# An antibody Fv against a Xanthobacter RelE/ParE family toxin

The target is a type II toxin-antitoxin system RelE/ParE family toxin from Xanthobacter.

Target sequence: MRIVFRARALRHLREIEHYIGQDNPKAAAKVIVRLETAINILADHPFSAPAGTVAGTRQLTLPGSPYLVVYRVVGEEITILAVLHASRRIRS

Starting Fv, numbered sequentially along each chain: VH: EVQLVESGGGLVQPGGSLRLSCAASGFDIDDQAIHWVRQAPGKGLEWVASIAPLIPIKSYADSVKGRFTISADTSKNTAYLQMNSLRAEDTAVYYCARRGFSFRIFENVWWGFDYWGQGTLVTVSS VL: DIQMTQSPSSLSASVGDRVTITCRASQSRINQFAWYQQKPGKAPKLLIYSISRQPSGVPSRFSGSRSGTDFTLTISSLQPEDFATYYCQQPNYGLHTFGQGTKVEIK

Computed backbone of the complex, before any changes:
């Protein structure tokens, strides 16, 4: 599957890295690597996550992570719409 | 240096069980996907199962669904293949392999299976 | 499921020949295709990934390409060490399919 990012999702990833990285650059790098790994797995398993609250979207959560990935599948393309904190909602 | 080492192969009767291990070193299996691929004597490659421990997510070939269970122990950096209700057609060399990931995800690169173990032979015969 | 037909099943060629091996898939996947080389008694080795990319250490004589659902491995100048069996691979939503293999023999 081809991975495409909305600008909002890219901003969310940068905000997450910056927010955590202010106090702990190594922890920020690990969180980003795990989110990127999860997105790579979605390319292999595009239908593995449950439907989101918005029609046509899916939400991937990770065990032990406060973050979730919102995405959509159309044909051979996965569009990453947002990366959100479950309790702190990252907004554009 | 990335290495994968399979173990647990052997001779087993039809209907029997066997557990294969895939010990990984040089990377964390929690950050990757581990696959089992088998090759019957004189035959081609057949994908069997996969696990991505991070999610987690597991997948199985139709030929083994309900009989084989893949798992991982991330504290031991090891994946397992539990094989139950074995049949003669399960006779093969079983490889474990790593699916590589690119952290340059904007490049849309699919690595395939970049590292393989040496294989372990499973023989199912009366 | 993706069905793949790899052809030829075997071939014989001379050192220096251009060799092509084809996998025809029932569906195309964007950037999700690989080729493997396997020598007798050894594990498969990744030869080409993402249709046309080479991992480090793979000789430049190996190349991959796609036209629609036809995927091709080309060896531009066959060497004696290239006798092996070659397999294509394509994923399908978490499943994987290998081609039947092509045995390459050197005359």
């Amino acid at each position: 599957m081809r991975i495409v990012f909305r600008a909002r999702a890219l901003r969310h990833l940068r905000e997450i890295e910056h927010y955590i990285g202010q106090d702990n650059p190594k922890a920020a790098a690990k969180v980003i690597v795990r989110l990127e790994t999860a997105i790579n797995i979605l390319a292999d398993h595009p239908f593995s996550a449950p439907a989101g609250t918005v029609a046509g979207t899916r939400q991937l959560t990770l065990p032990g992570s406060p973050y979730l990935v919102v995405y959509r599948v159309v044909g051979e393309e996965i569009t990453i719409l947002a990366v959100l904190h479950a309790s702190r909602r990252i907004r554009s | 240096e990335v290495q994968l080492v399979e173990s647990g192969g052997g001779l087993v009767q039809p209907g029997g069980s066997l557990r294969l291990s895939c010990a990984a070193s040089g990377f964390d299996i929690d950050d990757q996907a581990i696959h089992w691929v088998r090759q019957a004597p004189g035959k081609g490659l057949e994908w069997v199962a996969s696990i991505a421990p991070l999610i987690p997510i597991k997948s199985y070939a139709d030929s083994v669904k309900g009989r084989f269970t893949i798992s991982a122990d991330t504290s031991k950096n090891t994946a397992y293949l539990q094989m139950n209700s074995l049949r003669a057609e399960d006779t093969a060399v079983y490889y474990c392999a790593r699916r590589g990931f690119s952290f340059r995800i904007f490049e849309n690169v699919w690595w395939g299976f970049d590292y393989w173990g040496q294989g372990t032979l499973v023989t199912v015969s009366s | 499921d993706i069905q793949m037909t790899q052809s030829p099943s075997s071939l014989s060629a001379s050192v220096g020949d251009r060799v092509t091996i084809t996998c025809r898939a029932s569906q195309s996947r964007i950037n999700q295709f690989a080729w493997y080389q396997q020598k007798p008694g050894k594990a498969p080795k990744l030869l080409i990934y993402s249709i046309s990319r080479q991992p480090s250490g793979v000789p430049s004589r190996f190349s991959g390409s796609r036209s629609g659902t036809d995927f091709t491995l080309t060896i531009s100048s066959l060497q004696p060490e290239d006798f092996a069996t070659y397999y294509c691979q394509q994923p399908n939503y978490g499943l994987h399919t290998f081609g039947q293999g092509t045995k390459v023999e050197i005359k």

Every structure and effect described here comes from prediction, and none has been measured.

## The target's N-terminus and the residues around P46

The first round pairs heavy E107T with light Q32Y. Heavy E107, in CDR-H3, has no lasting contact with the target, while light Q32, in CDR-L1, hydrogen bonds to the backbone of target M1. The pair is expected to lower affinity. Light Y32 keeps that bond and also rests against M1, and heavy T107 stays uninvolved, so the contacts do not explain the loss. The starting design remains the template, the design on which further changes are made.

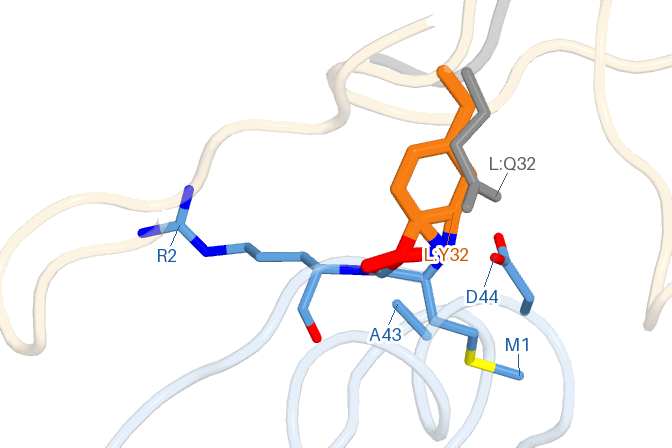
Light Q32Y near target M1, R2, A43 and D44, with the old side chain gray, the new one orange and the target's residues blue. Here and below, any dashes link polar atoms that lie close in one sampled model; the text counts only contacts that most of the models share.

Next comes heavy D31L with light Y93L. Heavy D31, in CDR-H1, forms a salt bridge with target R34. Light Y93, in CDR-L3, lies against target P46 and hydrogen bonds to E76. If both changes are made, binding is predicted to be better. Heavy L31 spreads over V33, R34 and T37 on a target helix, and light L93 meets the target's P46 and F47. Heavy V109 reaches target I3, while heavy N108 and light Q32 lose their hydrogen bonds to the target backbone. Nonpolar packing may be worth more here than the polar contacts it displaces, though neither leucine can be credited alone. This variant becomes the template.

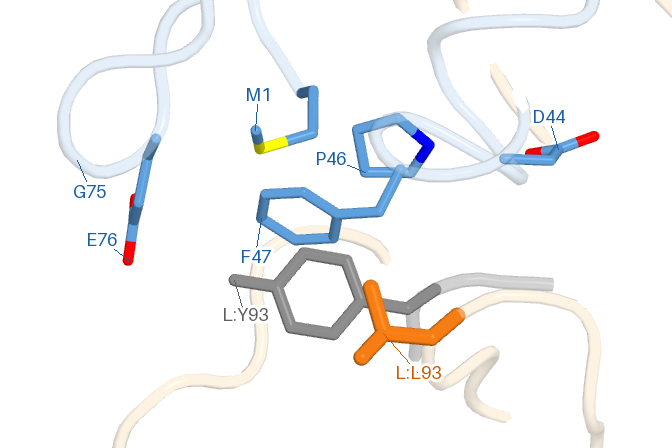
Light Y93L among target M1, D44, P46, F47, G75 and E76.

## Target H45 and the helix bearing R34

Heavy I57A shortens a CDR-H2 side chain that leans on target H45. The predictions make it a non-event for binding. Alanine still reaches H45, but the pose shifts: heavy A33 and H35 engage target D44, while contacts with target R34, V33 and I3 are lost. These exchanges may offset one another. The template keeps its isoleucine.

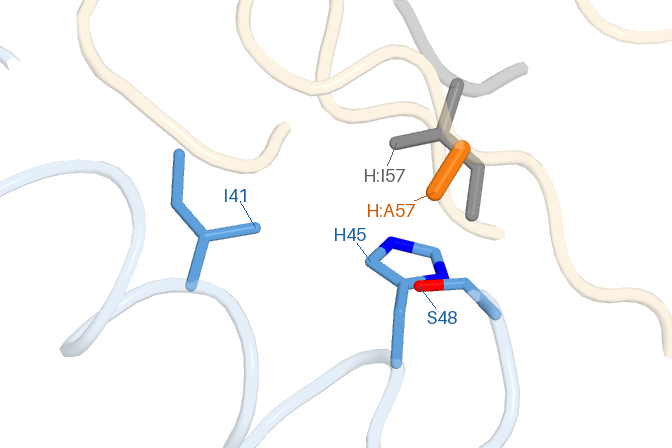
Heavy I57A beside target I41, H45 and S48.

Heavy L31R puts a positive charge in place of the leucine covering target V33, R34 and T37. Following this change, predicted binding is essentially unaltered. Arginine retains only V33, and contacts rearrange elsewhere, with heavy N108 regaining its bond to the backbone of target I3. The leucine's broader packing therefore seems dispensable, a reason for caution in attributing the earlier gain to it. The template is unchanged.

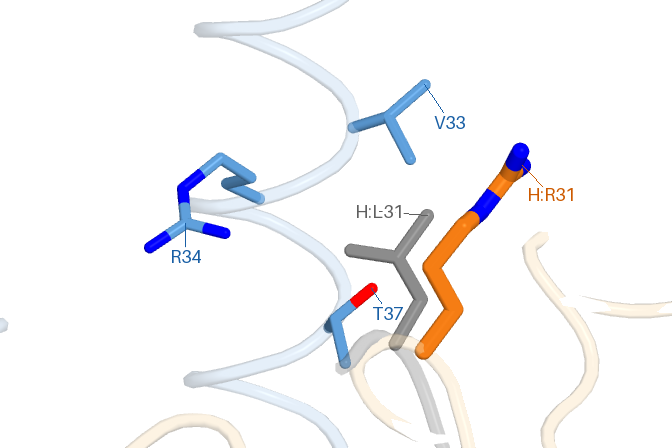
Heavy L31R beside target V33, R34 and T37.

The following round combines heavy I57M, at the contact with target H45, with light G94A, in a CDR-L3 residue whose backbone hydrogen bonds to the backbone of target D44. The computed verdict is a severely impaired binder. No reliable pose emerges, so there are no new contacts to examine. Glycine may allow a backbone shape that alanine resists, but methionine could equally be responsible. Neither change is kept.

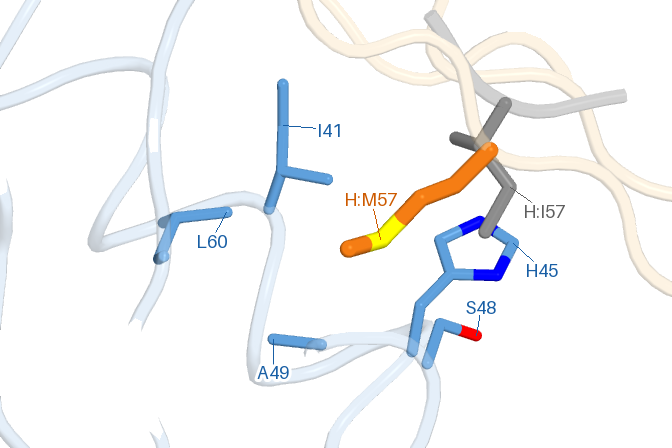
Heavy I57M with target I41, H45, S48, A49 and L60.

Heavy D30E lengthens the CDR-H1 acid that forms a salt bridge with target R34. The binder bearing it is predicted to hold the target better than the template does. The bridge persists, heavy N108 recovers its hydrogen bond to the backbone of target I3, and heavy V109 leaves that residue. The extra methylene plausibly lets the carboxylate meet R34 while the rest of the Fv settles more comfortably. The glutamate joins the template.

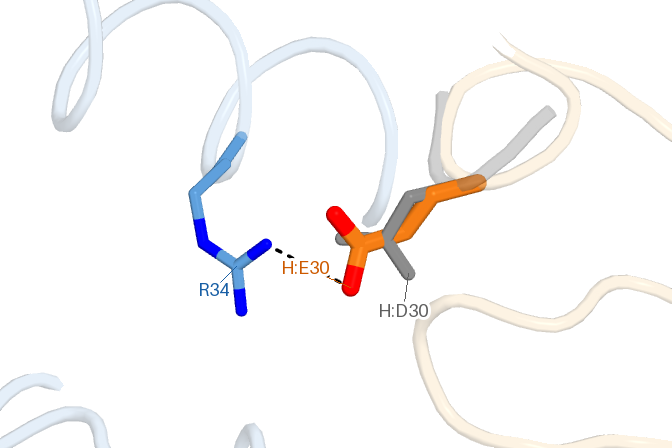
Heavy D30E and target R34.

## The helical face from T37 to I41

Heavy S102P alters a CDR-H3 residue that only grazes target N40. It is expected to leave affinity intact. Proline makes the same marginal contact, suggesting that the loop accepts a constrained backbone here and gets little from the serine hydroxyl. The template retains serine.

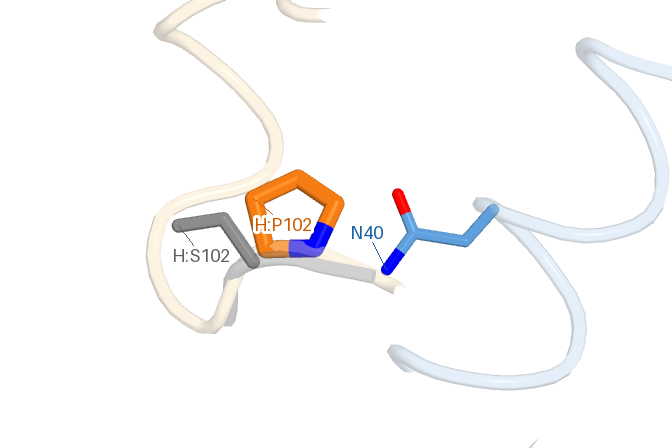
Heavy S102P near target N40.

Heavy F101H/S102P repeats that proline and also replaces the phenyl ring lying across target T37 and N40. With both in place, predicted binding is far poorer. Heavy H101 touches only T37, heavy P102 drifts from N40, and heavy R99 gains a hydrogen bond to the N40 backbone. Since proline alone is tolerated, histidine is the likely cause, by itself or in combination. Its polar ring may be costly to bury against this helix. The pair is dropped.

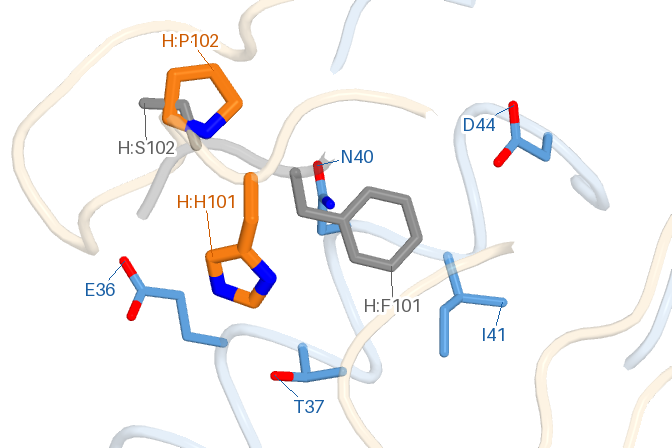
Heavy F101H/S102P facing target E36, T37, N40, I41 and D44.

In heavy I55W/S102T, the CDR-H2 isoleucine being replaced nestles among target A38, I41 and L60, and the serine is again the one skirting target N40. The model sees a large loss for binding. Tryptophan keeps the isoleucine's partners, adds target P63 and hydrogen bonds to the backbone of target T61. However, neighboring heavy L54 moves off target R34, T37 and A38 toward P63. As threonine still only brushes N40, the likelier explanation is that the bulky indole pries CDR-H2 away from the helix, though the two changes are not separated. The template stands.

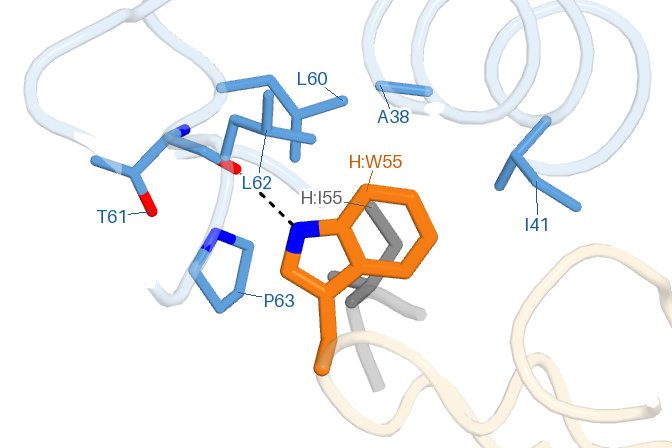
Heavy I55W among target A38, I41, L60, T61, L62 and P63.

Heavy F101M/F106W changes two CDR-H3 rings, the first lying on target T37 and N40, the second on target F5 and L10. After this exchange, computed binding stays about the same. Methionine settles against target N40 and I41, heavy R99 hydrogen bonds to N40, and tryptophan finds no stable partner. A flexible nonpolar chain appears able to serve at heavy 101. The contact from heavy 106 is either modest in value or compensated by the new ones. Neither change is carried forward.

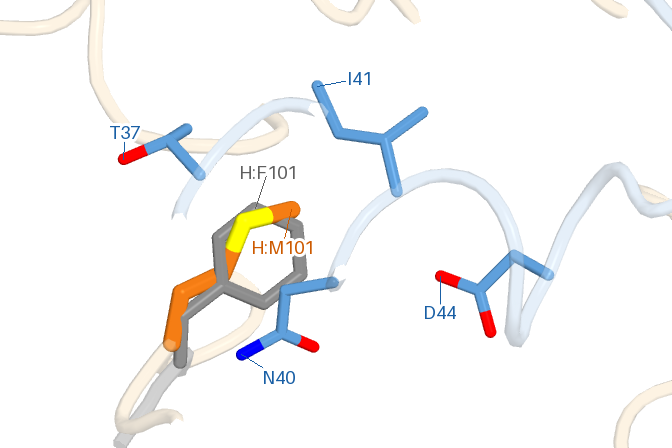
Heavy F101M facing target T37, N40, I41 and D44.

## The surfaces beneath CDR-H2

Heavy I57T introduces a hydroxyl where isoleucine meets target H45. On prediction, this variant is an impaired binder. Threonine still contacts H45, and heavy R99 adds a hydrogen bond to the backbone of target N40, so no missing contact accounts for the decline. Because the smaller alanine is tolerated, polarity is a more plausible cause than size: the hydroxyl may give up water without finding a partner. Isoleucine stays.

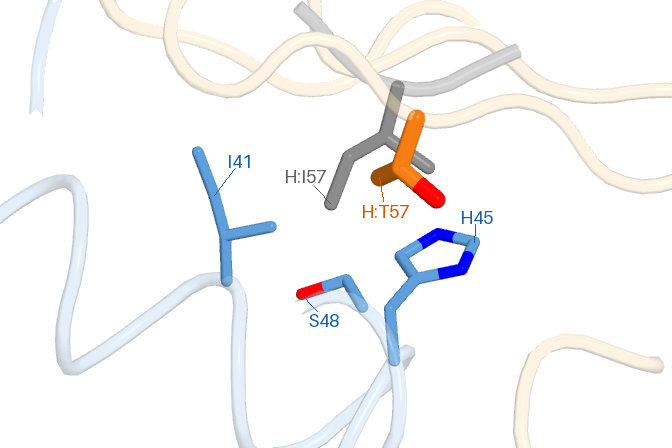
Heavy I57T beside target I41, H45 and S48.

Heavy L54K/F106L replaces the CDR-H2 leucine that spans target R34, T37, A38 and L62, together with the phenylalanine on target F5 and L10. This binder is modelled as binding far more weakly than the template, and it has no dependable pose. Lysine would bring a positive charge onto a largely nonpolar patch next to target R34. That makes it the stronger suspect, particularly as an earlier variant loses the heavy 106 contact without net cost, but the leucine cannot be cleared. Both are set aside.

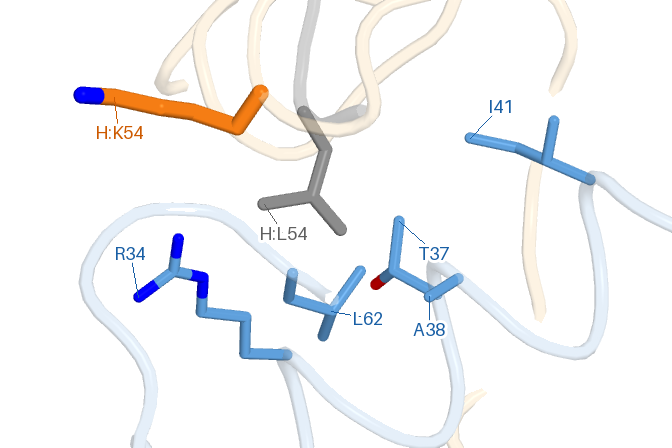
Heavy L54K with target R34, T37, A38, I41 and L62.

Heavy I57R returns to the contact with target H45, this time alongside light I30V, at a CDR-L1 position just within reach of target E76. Together they are expected to lower affinity sharply. Arginine contacts target H45 and S48 and hydrogen bonds to the S48 backbone, while valine remains marginal. The pose shifts, bringing heavy A33 and H35 onto target D44, but heavy L54 loses target R34, light L93 loses target P46, and light G94 loses its backbone bond to D44. The long, charged side chain probably gains its contacts at the expense of the wider fit, although valine is not tested alone. The template is retained.

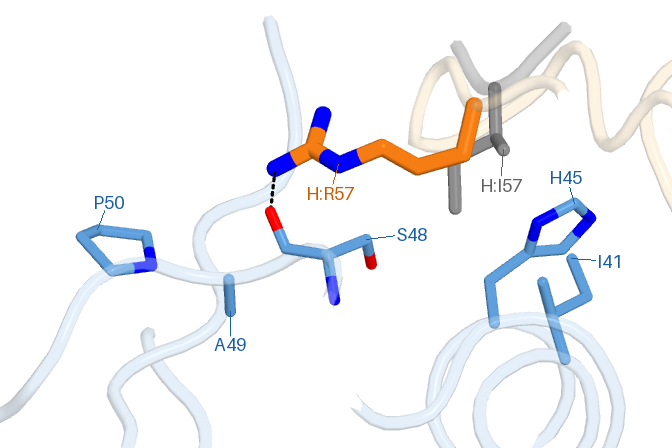
Heavy I57R near target I41, H45, S48, A49 and P50.

## Side chains along CDR-H3

Heavy F103G/W110N removes two large aromatic groups. The phenylalanine lightly touches target V33 and E36, and the tryptophan lightly touches target D44. If both are replaced, binding is likely to be comparable. Neither new residue holds a contact, and heavy N108 loses its hold on target R2 and I3. The rings seem peripheral, and even the N108 contacts appear expendable in this setting. The template keeps both rings.

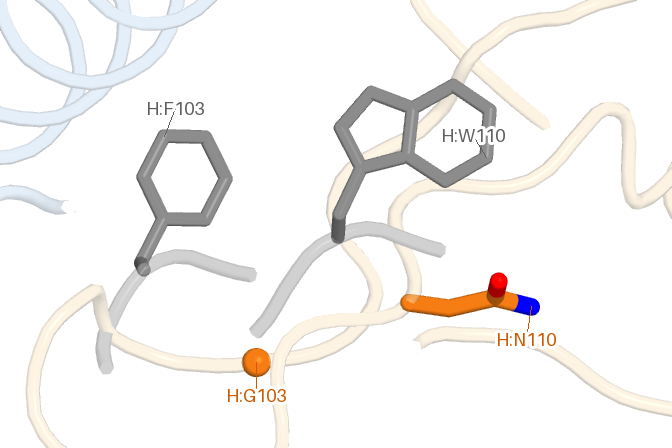
Heavy W110N and F103G, with the old binder laid onto the new pose and no target residue close enough to draw.

Heavy F101L substitutes an aliphatic side chain for the ring on target T37 and N40. The prediction shows neither gain nor loss. Leucine contacts N40 alone, and light Q32 picks up a hydrogen bond to the backbone of target A43. Taken with the methionine and histidine variants, this suggests that nonpolar character matters more than aromaticity at heavy 101. The change is not adopted.

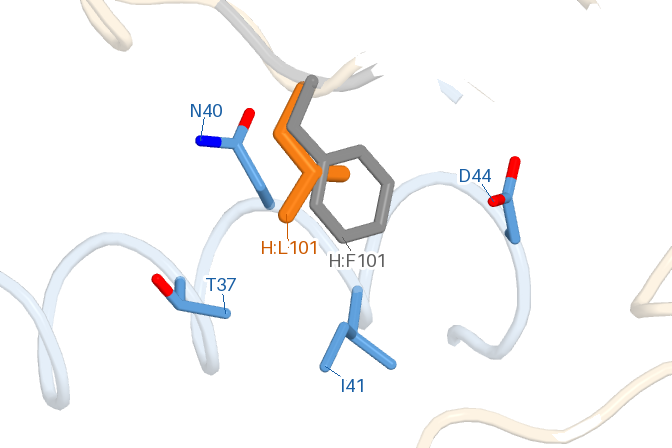
Heavy F101L facing target T37, N40, I41 and D44.

## The interface as a whole

The best design carries heavy D30E/D31L and light Y93L. It is predicted to bind far better than the starting Fv, and its modelled interface is moderately confident.

Final sequence: VH: EVQLVESGGGLVQPGGSLRLSCAASGFDIELQAIHWVRQAPGKGLEWVASIAPLIPIKSYADSVKGRFTISADTSKNTAYLQMNSLRAEDTAVYYCARRGFSFRIFENVWWGFDYWGQGTLVTVSS VL: DIQMTQSPSSLSASVGDRVTITCRASQSRINQFAWYQQKPGKAPKLLIYSISRQPSGVPSRFSGSRSGTDFTLTISSLQPEDFATYYCQQPNLGLHTFGQGTKVEIK

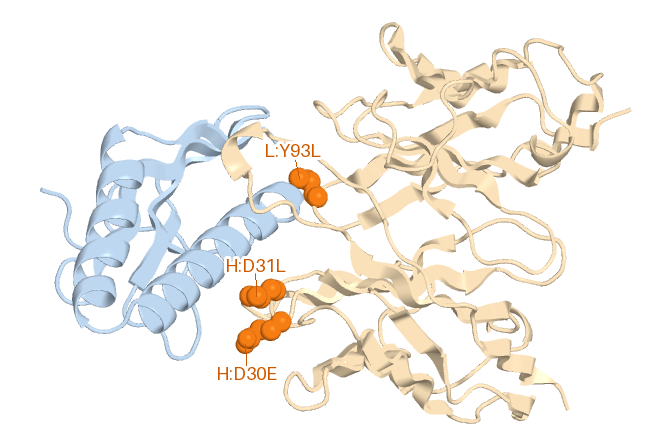
The final complex, with the target pale blue, the binder pale orange and the side chains that differ from the start as orange spheres.

The predictions favor nonpolar side chains of moderate size along the target's helical face: heavy L54 and I55 over T37, A38, I41 and the adjoining L60 and L62, and phenylalanine, leucine or methionine at heavy 101 beside N40. Target H45 suits isoleucine or alanine at heavy 57. The leucines at heavy 31 and light 93 are favored as a pair, though arginine also serves at heavy 31.

Around this core, target R34 prefers glutamate to aspartate at heavy 30. Salt bridges from heavy R99 to target D44 and from light R29 to target E76 persist in the best design, although neither position is varied, and light G94 supplies a backbone bond to D44. Heavy 102, 103 and 110 appear permissive.

The predictions argue against threonine at heavy 57 and histidine at heavy 101. On the less certain evidence of paired changes, they also discourage lysine at heavy 54, tryptophan at heavy 55, long side chains at heavy 57, alanine at light 94, and heavy E107T combined with light Q32Y. Above all, they caution against winning a local contact by displacing CDR-H2 from the helix or CDR-L3 from target D44 and P46.